Interviewer: What surface does the binder cover?

Designer: A mostly helical face of a bacterial DUF86 domain-containing protein, where acidic side chains border a hydrophobic patch. The binder is a nanobody. All structures and binding effects here are computed predictions, with no experimental measurement behind them.

Interviewer: The target reads: MPRDWRIRRSDIIEACERAMGYVKDVDFTAFQADAMRQDAVVRCIEIIGEAARHMPEDARALFPDVSWEDVVGMRNLLAHEYFGVDLTIVWTTVQEDLPALARSLREK

The starting nanobody reads: QVQLQESGGGLVQAGGSLRLSCATSTHSSNIIRMAWFRQAPGKEREFVAVLYLIMSVTDYANSVKNRFTISRDNAKNTVYLQMNSLKPEDTAVYYCAATEEVGSRTPPSPYTNWGQGTQVTVSS

A model of the two together, with the target as the first chain:
């Protein structure tokens, strides 16, 4: 039986790690001044949300420490025309939530 | 500054359940992470559970995993610790903690705000 959800899990973990890598050795002031880095991190968050949206419900149950609705919802916030991207939220997500998300998905 | 107030502590028999609450003030705040810690008499304060608020990711100390659940209400003004299958070893003062720090130069940000604690006593 295919294990397609493991591919989705790996996509999420990889995108988390790329986003964290893009801000390695960068402080918030430098992040605010670098639109290309901002766009790269935002794209990683979009990939995370899209991969999470495709996680089947029985696979989601294996990871009770993850709020799949909130992970998917972060992607939708980034696409919304009326609410620009809040760089404080993006920065905090990469520094706090993404490392925890990657850890949770790696654990059995 | 955000103020944290714990409630819900008390005396319970082993095997029982208790739910702790941590209310945050209505003051403006940038809380990004909330956690529960506990301290038994003569021991160091130890981590119990954490909630990362942007994506609602949770984590737990091994000693409480599968017995304790951290959660928050829809208004996001209150964080809970549901404690099931309580053991005498869970007897401690439980503290709620939060961090408001954004852009920390050395992640993870340290906890900047602490409650006064609520006593949980589990009798055998």
């Amino acid at each position: 039986m295919p294990r397609d959800w493991r591919i989705r899990r790996s996509d999420i973990i990889e995108a988390c790690e790329r986003a964290m890598g893009y801000v390695k050795d960068v402080d918030f002031t430098a992040f605010q001044a670098d639109a290309m880095r901002q766009d790269a991190v935002v794209r990683c968050i979009e990939i995370i949300g899209e991969a999470a949206r495709h996680m089947p419900e029985d696979a989601r149950a294996l990871f009770p420490d993850v709020s799949w609705e909130d992970v998917v919802g972060m992607r939708n916030l980034l696409a919304h025309e009326y609410f620009g991207v809040d760089l404080t939220i993006v920065w905090t997500t990469v520094q706090e939530d993404l490392p925890a998300l990657a850890r949770s998905l790696r654990e059995k | 500054q955000v103020q944290l107030q714990e409630s819900g502590g008390g005396l319970v028999q082993a095997g029982g359940s208790l739910r702790l609450s941590c209310a945050t003030s209505t003051h403006s705040s940038n809380i990004i992470r909330m956690a529960w810690f506990r301290q038994a008499p003569g021991k160091e304060r130890e981590f119990v559970a954490v909630l990362y608020l942007i994506m609602s990711v949770t984590d737990y100390a091994n000693s409480v995993k599968n017995r304790f659940t951290i959660s928050r209400d829809n208004a996001k003004n209150t964080v809970y610790l549901q404690m099931n299958s309580l053991k005498p070893e869970d007897t401690a003062v439980y503290y709620c903690a939060a961090t408001e720090e954004v852009g920390s130069r050395t992640p993870p940000s340290p906890y900047t705000n602490w409650g006064q604690g609520t006593q949980v006593t589990v009798s055998s």

Numbering each chain sequentially, without an antibody scheme, how do they meet?

Designer: The binder's CDR2 loop lies across target Met74, Asp97 and Leu101, while CDR1 and CDR3 reach target Glu96. Every replacement is in the binder, and is judged against the baseline, the best design so far.

Interviewer: Take p.Ile32Asn, p.Ile54Thr, p.Ser56Glu and p.Gly103Gln together.

Designer: Ile32 rests on target Thr92 and Glu96, Ile54 on Met74 and Thr92. Ser56 hydrogen-bonds to target Asp70, and Gly103 grazes Phe28 and Trp91. The candidate is predicted to bind far worse, with no reliable placement. Lost hydrophobic bulk and an acid beside Asp70 are plausible causes.

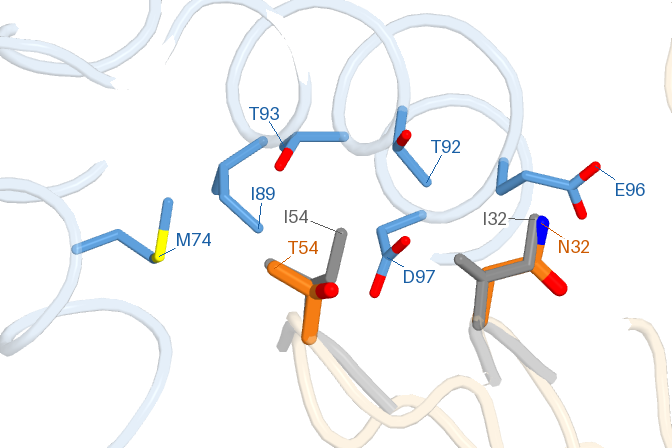
p.Ile54Thr and p.Ile32Asn overlaid on the baseline pose near target Met74, Thr92 and Glu96, with old side chains gray, new ones orange and target residues blue. Dashes in these pictures mark polar contacts in a single prediction; a bond that most other predictions lack is treated as absent in the text.

Interviewer: What about p.Arg33Pro with p.Pro108Lys?

Designer: Arg33 forms a salt bridge with target Glu96, which Pro108 only brushes. The pair is predicted to destabilize the complex greatly. No dependable pose emerges; proline cannot supply that bridge and may distort the backbone.

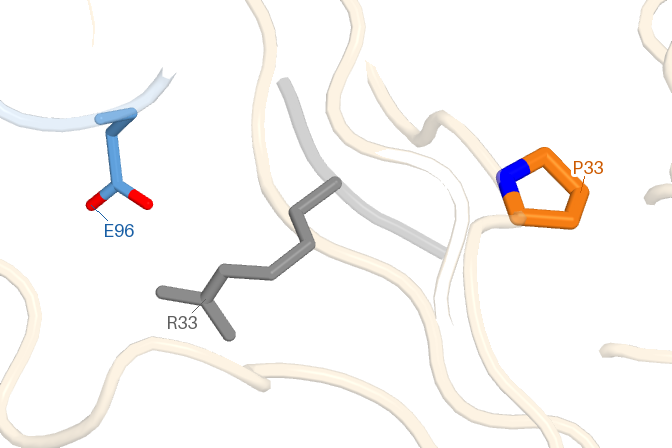
p.Arg33Pro overlaid on the baseline pose beside target Glu96.

Interviewer: And p.Ile32Lys, p.Tyr52Thr, p.Met55Phe and p.Ser56Arg?

Designer: Besides the Ile32 and Ser56 contacts, Tyr52 covers target Glu96, Asp97 and Ala100, and Met55 nestles among Met74, Thr93, Asp97 and Leu98. This set is far inferior by the score, its docking uncertain. Threonine may cover too little, and phenylalanine may be too rigid.

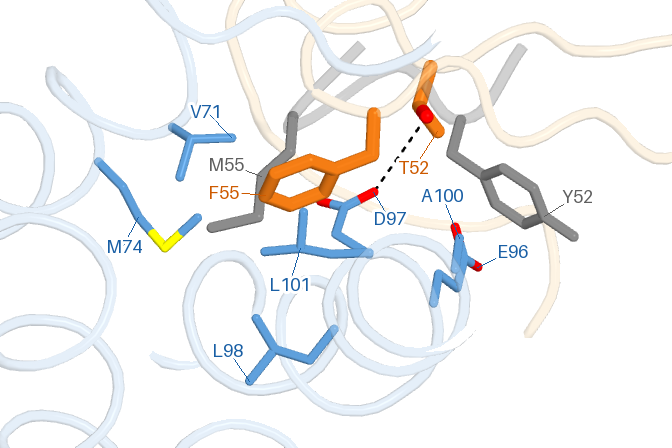
p.Met55Phe and p.Tyr52Thr near target Met74, Asp97 and Ala100.

Interviewer: How do p.Gly103Arg and p.Pro108Leu fare?

Designer: Gly103 skims target Phe28 and Trp91, and Pro108 skims Glu96. The replacements are predicted to impair binding. The new arginine reaches target Phe28 and Thr88, but leucine contributes little, and binder Ser109 loses its backbone hydrogen bond to Glu96, perhaps because CDR3 shifts.

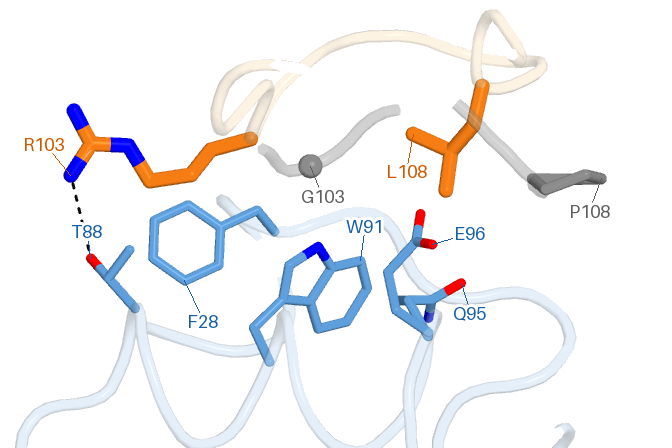
p.Gly103Arg and p.Pro108Leu with target Phe28, Thr88 and Glu96.

Interviewer: Suppose we combine p.Tyr52His and p.Ile54Thr.

Designer: Tyr52 lies over target Glu96, Asp97 and Ala100, and Ile54 against Met74 and Thr92. Predicted binding is much worse, without a trustworthy arrangement. Both side chains shrink, probably weakening the central packing.

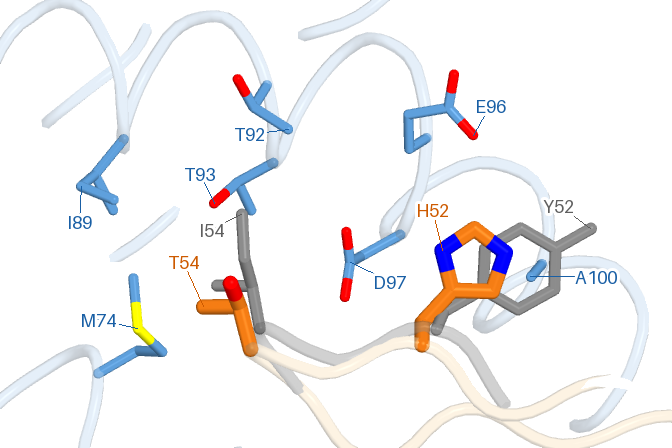
p.Tyr52His and p.Ile54Thr overlaid on the baseline pose near target Thr92, Asp97 and Ala100.

Interviewer: What of p.Tyr52Glu, p.Ile54Phe, p.Ser56Arg and p.Gly103Asp?

Designer: Tyr52 and Ile54 flank target Asp97, Ser56 bonds to Asp70, and Gly103 grazes Trp91. By the score, the candidate is greatly inferior. Its position is unresolved, though glutamate at 52 would likely repel target Glu96 and Asp97.

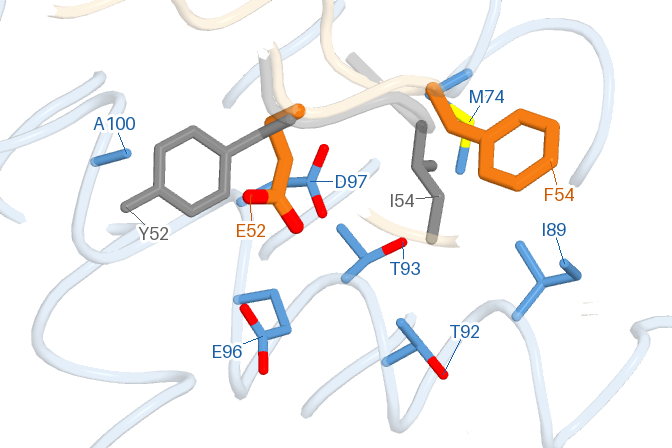
p.Ile54Phe and p.Tyr52Glu overlaid on the baseline pose near target Met74, Glu96 and Asp97.

Interviewer: Consider p.Tyr52Pro, p.Ser56Ala, p.Val57Leu and p.Pro107Gln.

Designer: Beyond the Tyr52 and Ser56 contacts, Val57 touches target Ala100 and Leu101, and Pro107 meets Gln95. These are predicted to impair binding severely, leaving no credible pose. Proline at 52 could disturb the strand entering CDR2.

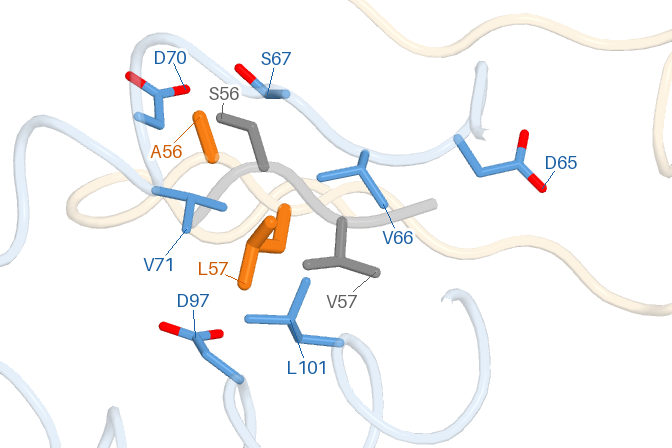
p.Val57Leu and p.Ser56Ala near target Asp70 and Leu101.

Interviewer: And p.Met55Leu with p.Ser56Gly?

Designer: Met55 sits against target Met74, Thr93, Asp97 and Leu98, and Ser56 bonds to Asp70. The pair is predicted to stabilize the complex and becomes the baseline. Leu55 trades target Leu98 for Val71 and keeps a backbone bond to Asp97, though binder Ile54 leaves Met74. Leucine may fit more snugly, or glycine may ease the turn.

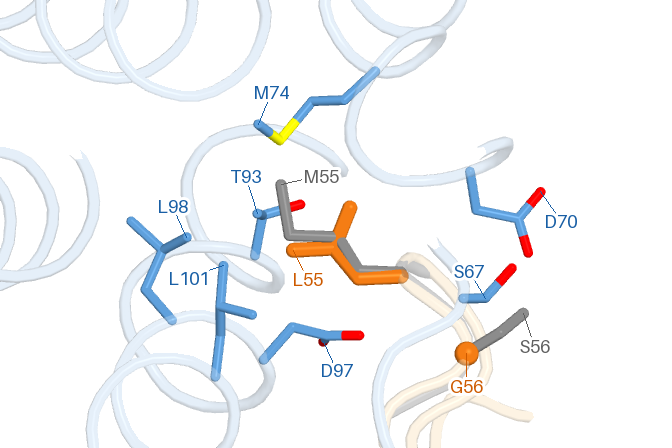
p.Met55Leu and p.Ser56Gly near target Asp70, Met74 and Asp97.

Interviewer: What follows from p.Arg33His, p.Leu55Met, p.Gly56Ser and p.Ser104Gly?

Designer: Arg33 pairs with target Glu96, Leu55 contacts Val71 and Met74, Gly56 skims Ser67, and Ser104 brushes Phe28. The candidate is predicted to bind much worse and cannot be placed reliably. It undoes the previous gain, and mostly neutral histidine probably forfeits the salt bridge.

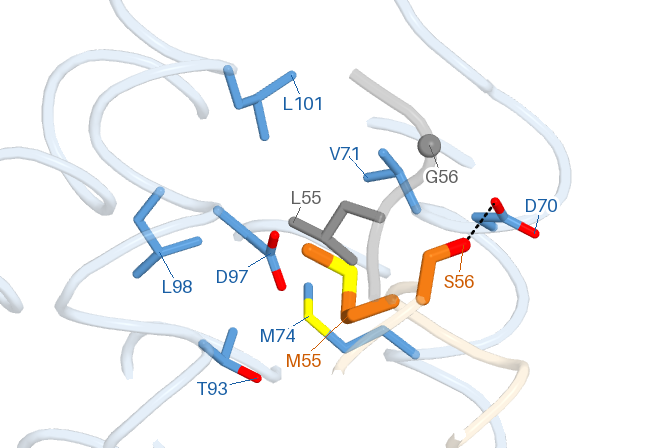
p.Leu55Met and p.Gly56Ser near target Asp70, Val71 and Met74.

Interviewer: How about p.Ile54Lys, p.Leu55His, p.Val57Asp and p.Arg105Val?

Designer: Ile54 now touches target Ile89, Thr92, Thr93 and Asp97. Leu55 meets target Met74, Val57 meets Leu101, and Arg105 meets Asp27. A large destabilization of the complex is predicted, with no clear pose. Three hydrophobic contacts turn polar, which is probably costly.

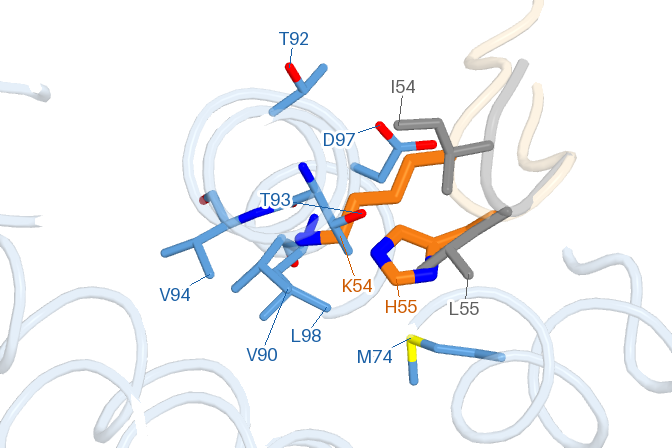
p.Leu55His and p.Ile54Lys overlaid on the baseline pose near target Met74, Thr93 and Asp97.

Interviewer: Then p.Leu53Lys, p.Leu55Tyr, p.Gly56Tyr and p.Arg105Trp?

Designer: Leu53 and Gly56 graze target Asp97, Leu55 lies on Val71 and Met74, and Arg105 on Asp27. This candidate is markedly inferior by the score, its placement doubtful. Two tyrosines may overcrowd the turn.

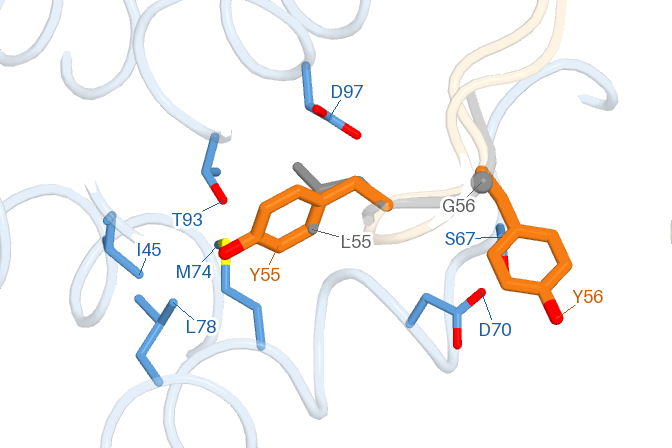
p.Leu55Tyr and p.Gly56Tyr overlaid on the baseline pose near target Ser67, Asp70 and Met74.

Interviewer: And p.Leu55Glu plus p.Arg105His?

Designer: Leu55 sits between target Met74 and Asp97, and Arg105 touches Asp27. They are predicted to impair binding heavily. No firm pose results; burying a carboxylate beside Asp97 is a likely problem.

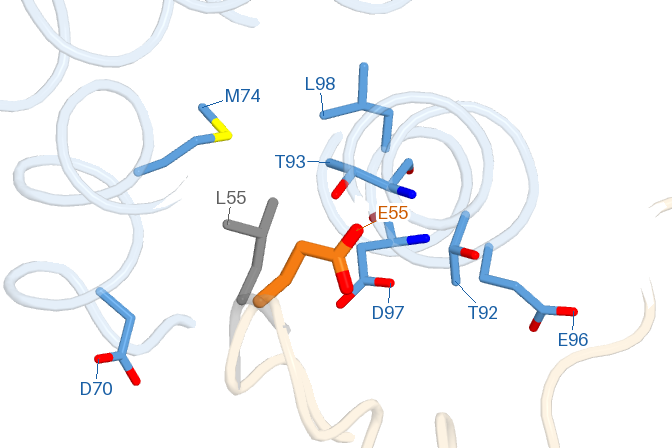
p.Leu55Glu overlaid on the baseline pose near target Met74 and Asp97.

Interviewer: What happens with p.Ile54Trp and p.Val57Glu?

Designer: Ile54 leans on target Thr92 and Thr93, Val57 on Ala100 and Leu101. The nanobody is predicted to bind far worse, without a convincing orientation. Tryptophan may be too large, and glutamate suits a nonpolar patch poorly.

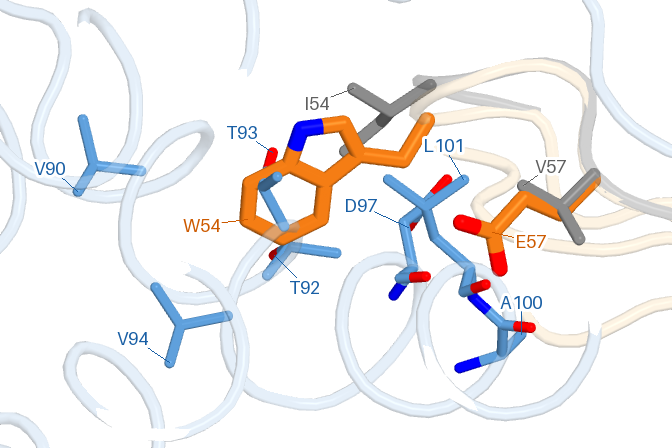
p.Ile54Trp and p.Val57Glu overlaid on the baseline pose near target Thr93, Ala100 and Leu101.

Interviewer: Take p.Tyr52Asp with p.Arg105Gln.

Designer: Tyr52 covers target Glu96 and Ala100, and Arg105 meets Asp27. The result is far inferior by the score, with uncertain docking. Every replacement tried at 52 loses the tyrosine ring, suggesting that it matters, although none comes alone.

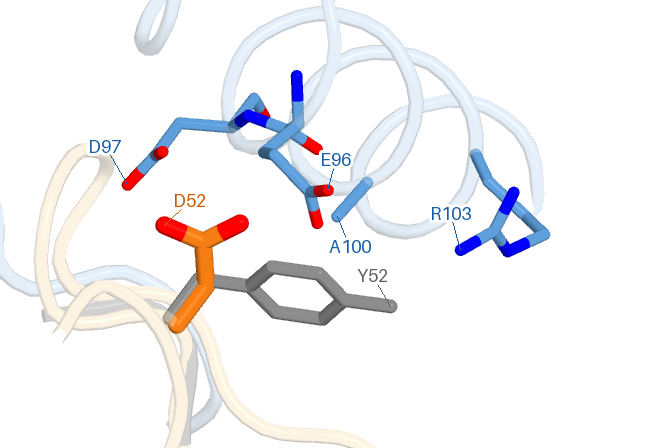
p.Tyr52Asp overlaid on the baseline pose near target Glu96, Asp97 and Ala100.

Interviewer: What about p.Ser29Asp, p.Thr58Ala, p.Val102Ile and p.Ser104Asn?

Designer: Ser29 and Val102 have no steady partner in this baseline. Thr58 hydrogen-bonds to target Asp65, and Ser104 brushes Phe28 and Trp91. The set is predicted to improve binding, so it carries forward. Ile102 reaches target Gln95 and Glu96, Asn104 hydrogen-bonds to Phe28 and Thr29, and Ala58 keeps the backbone bond to Asp65. Binder Gly56 and Gly103 gain backbone bonds to target Ser67 and Trp91. Better seating of both loops may explain it, but no replacement is isolated.

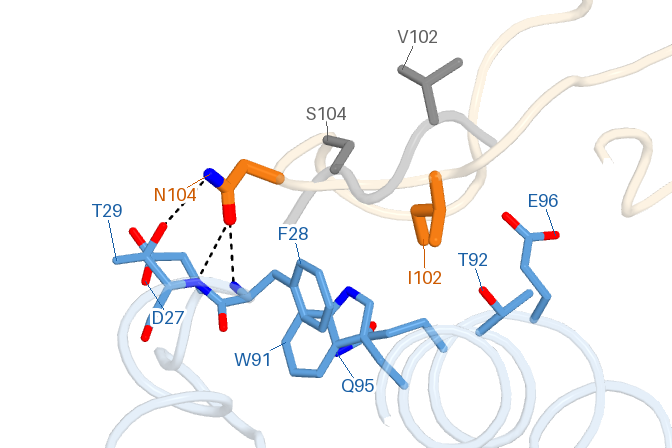
p.Ser104Asn and p.Val102Ile near target Phe28, Thr29, Gln95 and Glu96, with the old binder overlaid on the new pose.

Interviewer: And p.Ser28Thr with p.Asn30Gly?

Designer: Neither binder residue holds a lasting target contact. Predicted binding is essentially unchanged, and the baseline stays. The new residues also make none, which may be why.

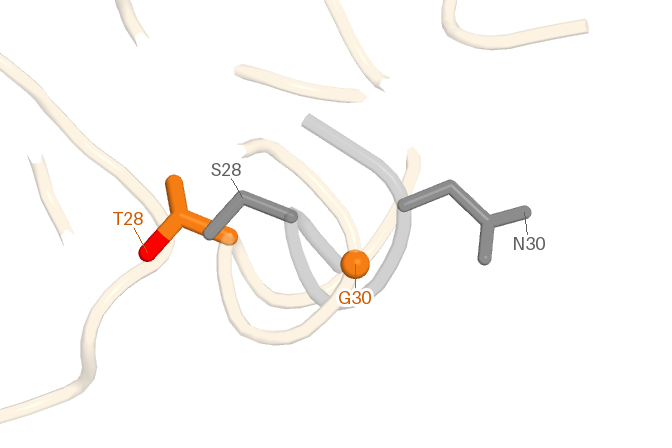
p.Ser28Thr and p.Asn30Gly, with no target residue close enough to draw.

Interviewer: What if p.Asn30Gly accompanies p.Pro110Asp?

Designer: Neither Asn30 nor Pro110 steadily touches the target. This pair is superior by the score and becomes the baseline. The new residues stay out of contact, while binder Gly103 switches its backbone bond from target Trp91 to Glu96 and Asn104 loses some contacts. CDR3 may resettle, but the contacts do not clearly explain the gain.

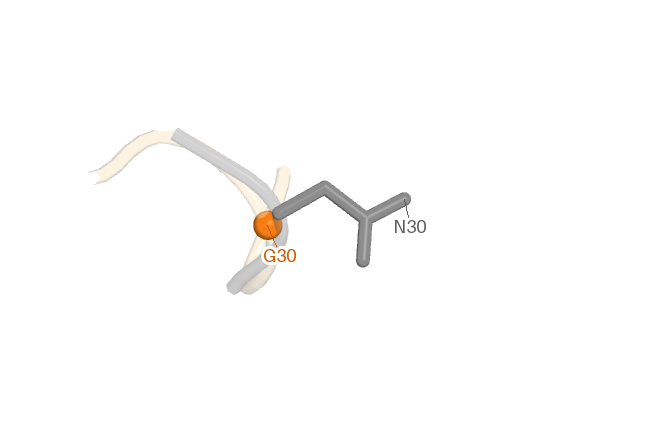
p.Asn30Gly, with no target residue near enough to show.

Interviewer: How do p.Ile102Tyr and p.Gly103Arg compare?

Designer: Ile102 rests on target Gln95 and Glu96, and Gly103's backbone bonds to Glu96. The pair is predicted to destabilize the complex substantially. Tyr102 finds no steady partner, and the arginine moves to target Phe28. The added bulk probably pulls CDR3 away from Glu96.

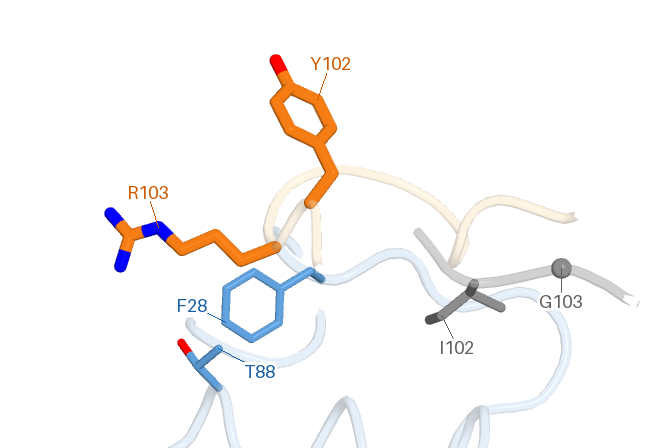
p.Ile102Tyr and p.Gly103Arg near target Phe28 and Thr88, with the old binder overlaid on the new pose.

Interviewer: And p.Ile32Trp with p.Gly56His?

Designer: Ile32 touches target Thr92 and Glu96, and Gly56 bonds backbone to backbone with Ser67. The candidate is about level by the score, so the baseline stands. Trp32 covers target Thr88, Ile89 and Thr92, and His56 bonds to Asp70. However, binder Leu55 loses target Val71, and binder Arg72 its salt bridge to Asp70. Gains and losses may cancel.

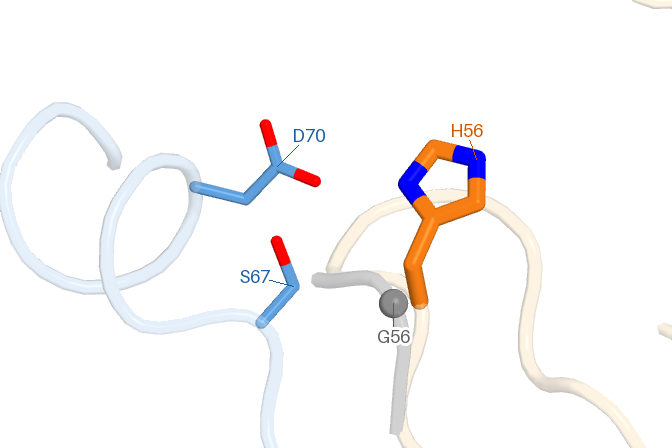
p.Gly56His beside target Ser67 and Asp70.

Interviewer: Which design is best overall?

Designer: The one carrying p.Ser29Asp, p.Asn30Gly, p.Met55Leu, p.Ser56Gly, p.Thr58Ala, p.Val102Ile, p.Ser104Asn and p.Pro110Asp. It is predicted to bind far better than the start, with a confidently modelled interface.

Its sequence is: QVQLQESGGGLVQAGGSLRLSCATSTHSDGIIRMAWFRQAPGKEREFVAVLYLILGVADYANSVKNRFTISRDNAKNTVYLQMNSLKPEDTAVYYCAATEEIGNRTPPSDYTNWGQGTQVTVSS

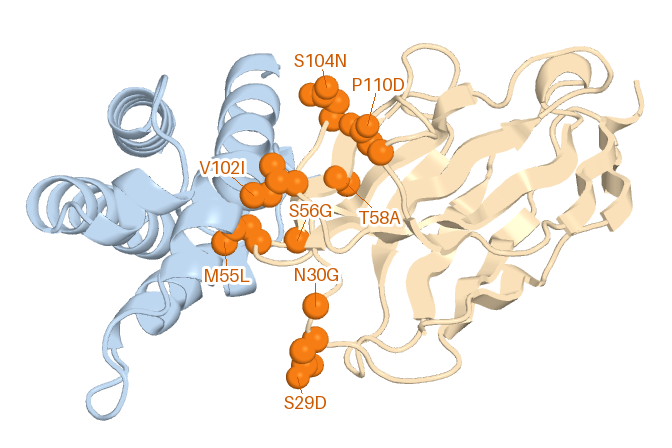
The final complex, target pale blue and binder pale orange, with side chains that differ from the start as orange spheres.

Interviewer: So what does this target want?

Designer: The predictions favor binder Tyr52 over target Glu96 and Ala100, with medium aliphatic side chains nearby: Ile54 against Thr92, Leu55 against Val71 and Met74, and Val57 against Ala100 and Leu101. Backbone bonds from CDR2 to target Asp65, Ser67 and Asp97 fasten this core, with glycine at 56 and alanine at 58.

Around it, they favor positive partners for the target's acids: binder Arg33 for Glu96, Lys65 for Glu107, and Arg72 for Asp70. In CDR3, Ile102 and a small Gly103 suit target Gln95 and Glu96. Binder positions 32 and 56 can accommodate larger residues. The predictions disfavor losing Tyr52 or Arg33, placing charges or rings at binder positions 54 and 55, acids at 57, and bulk at 103, though all these lessons come from combined replacements.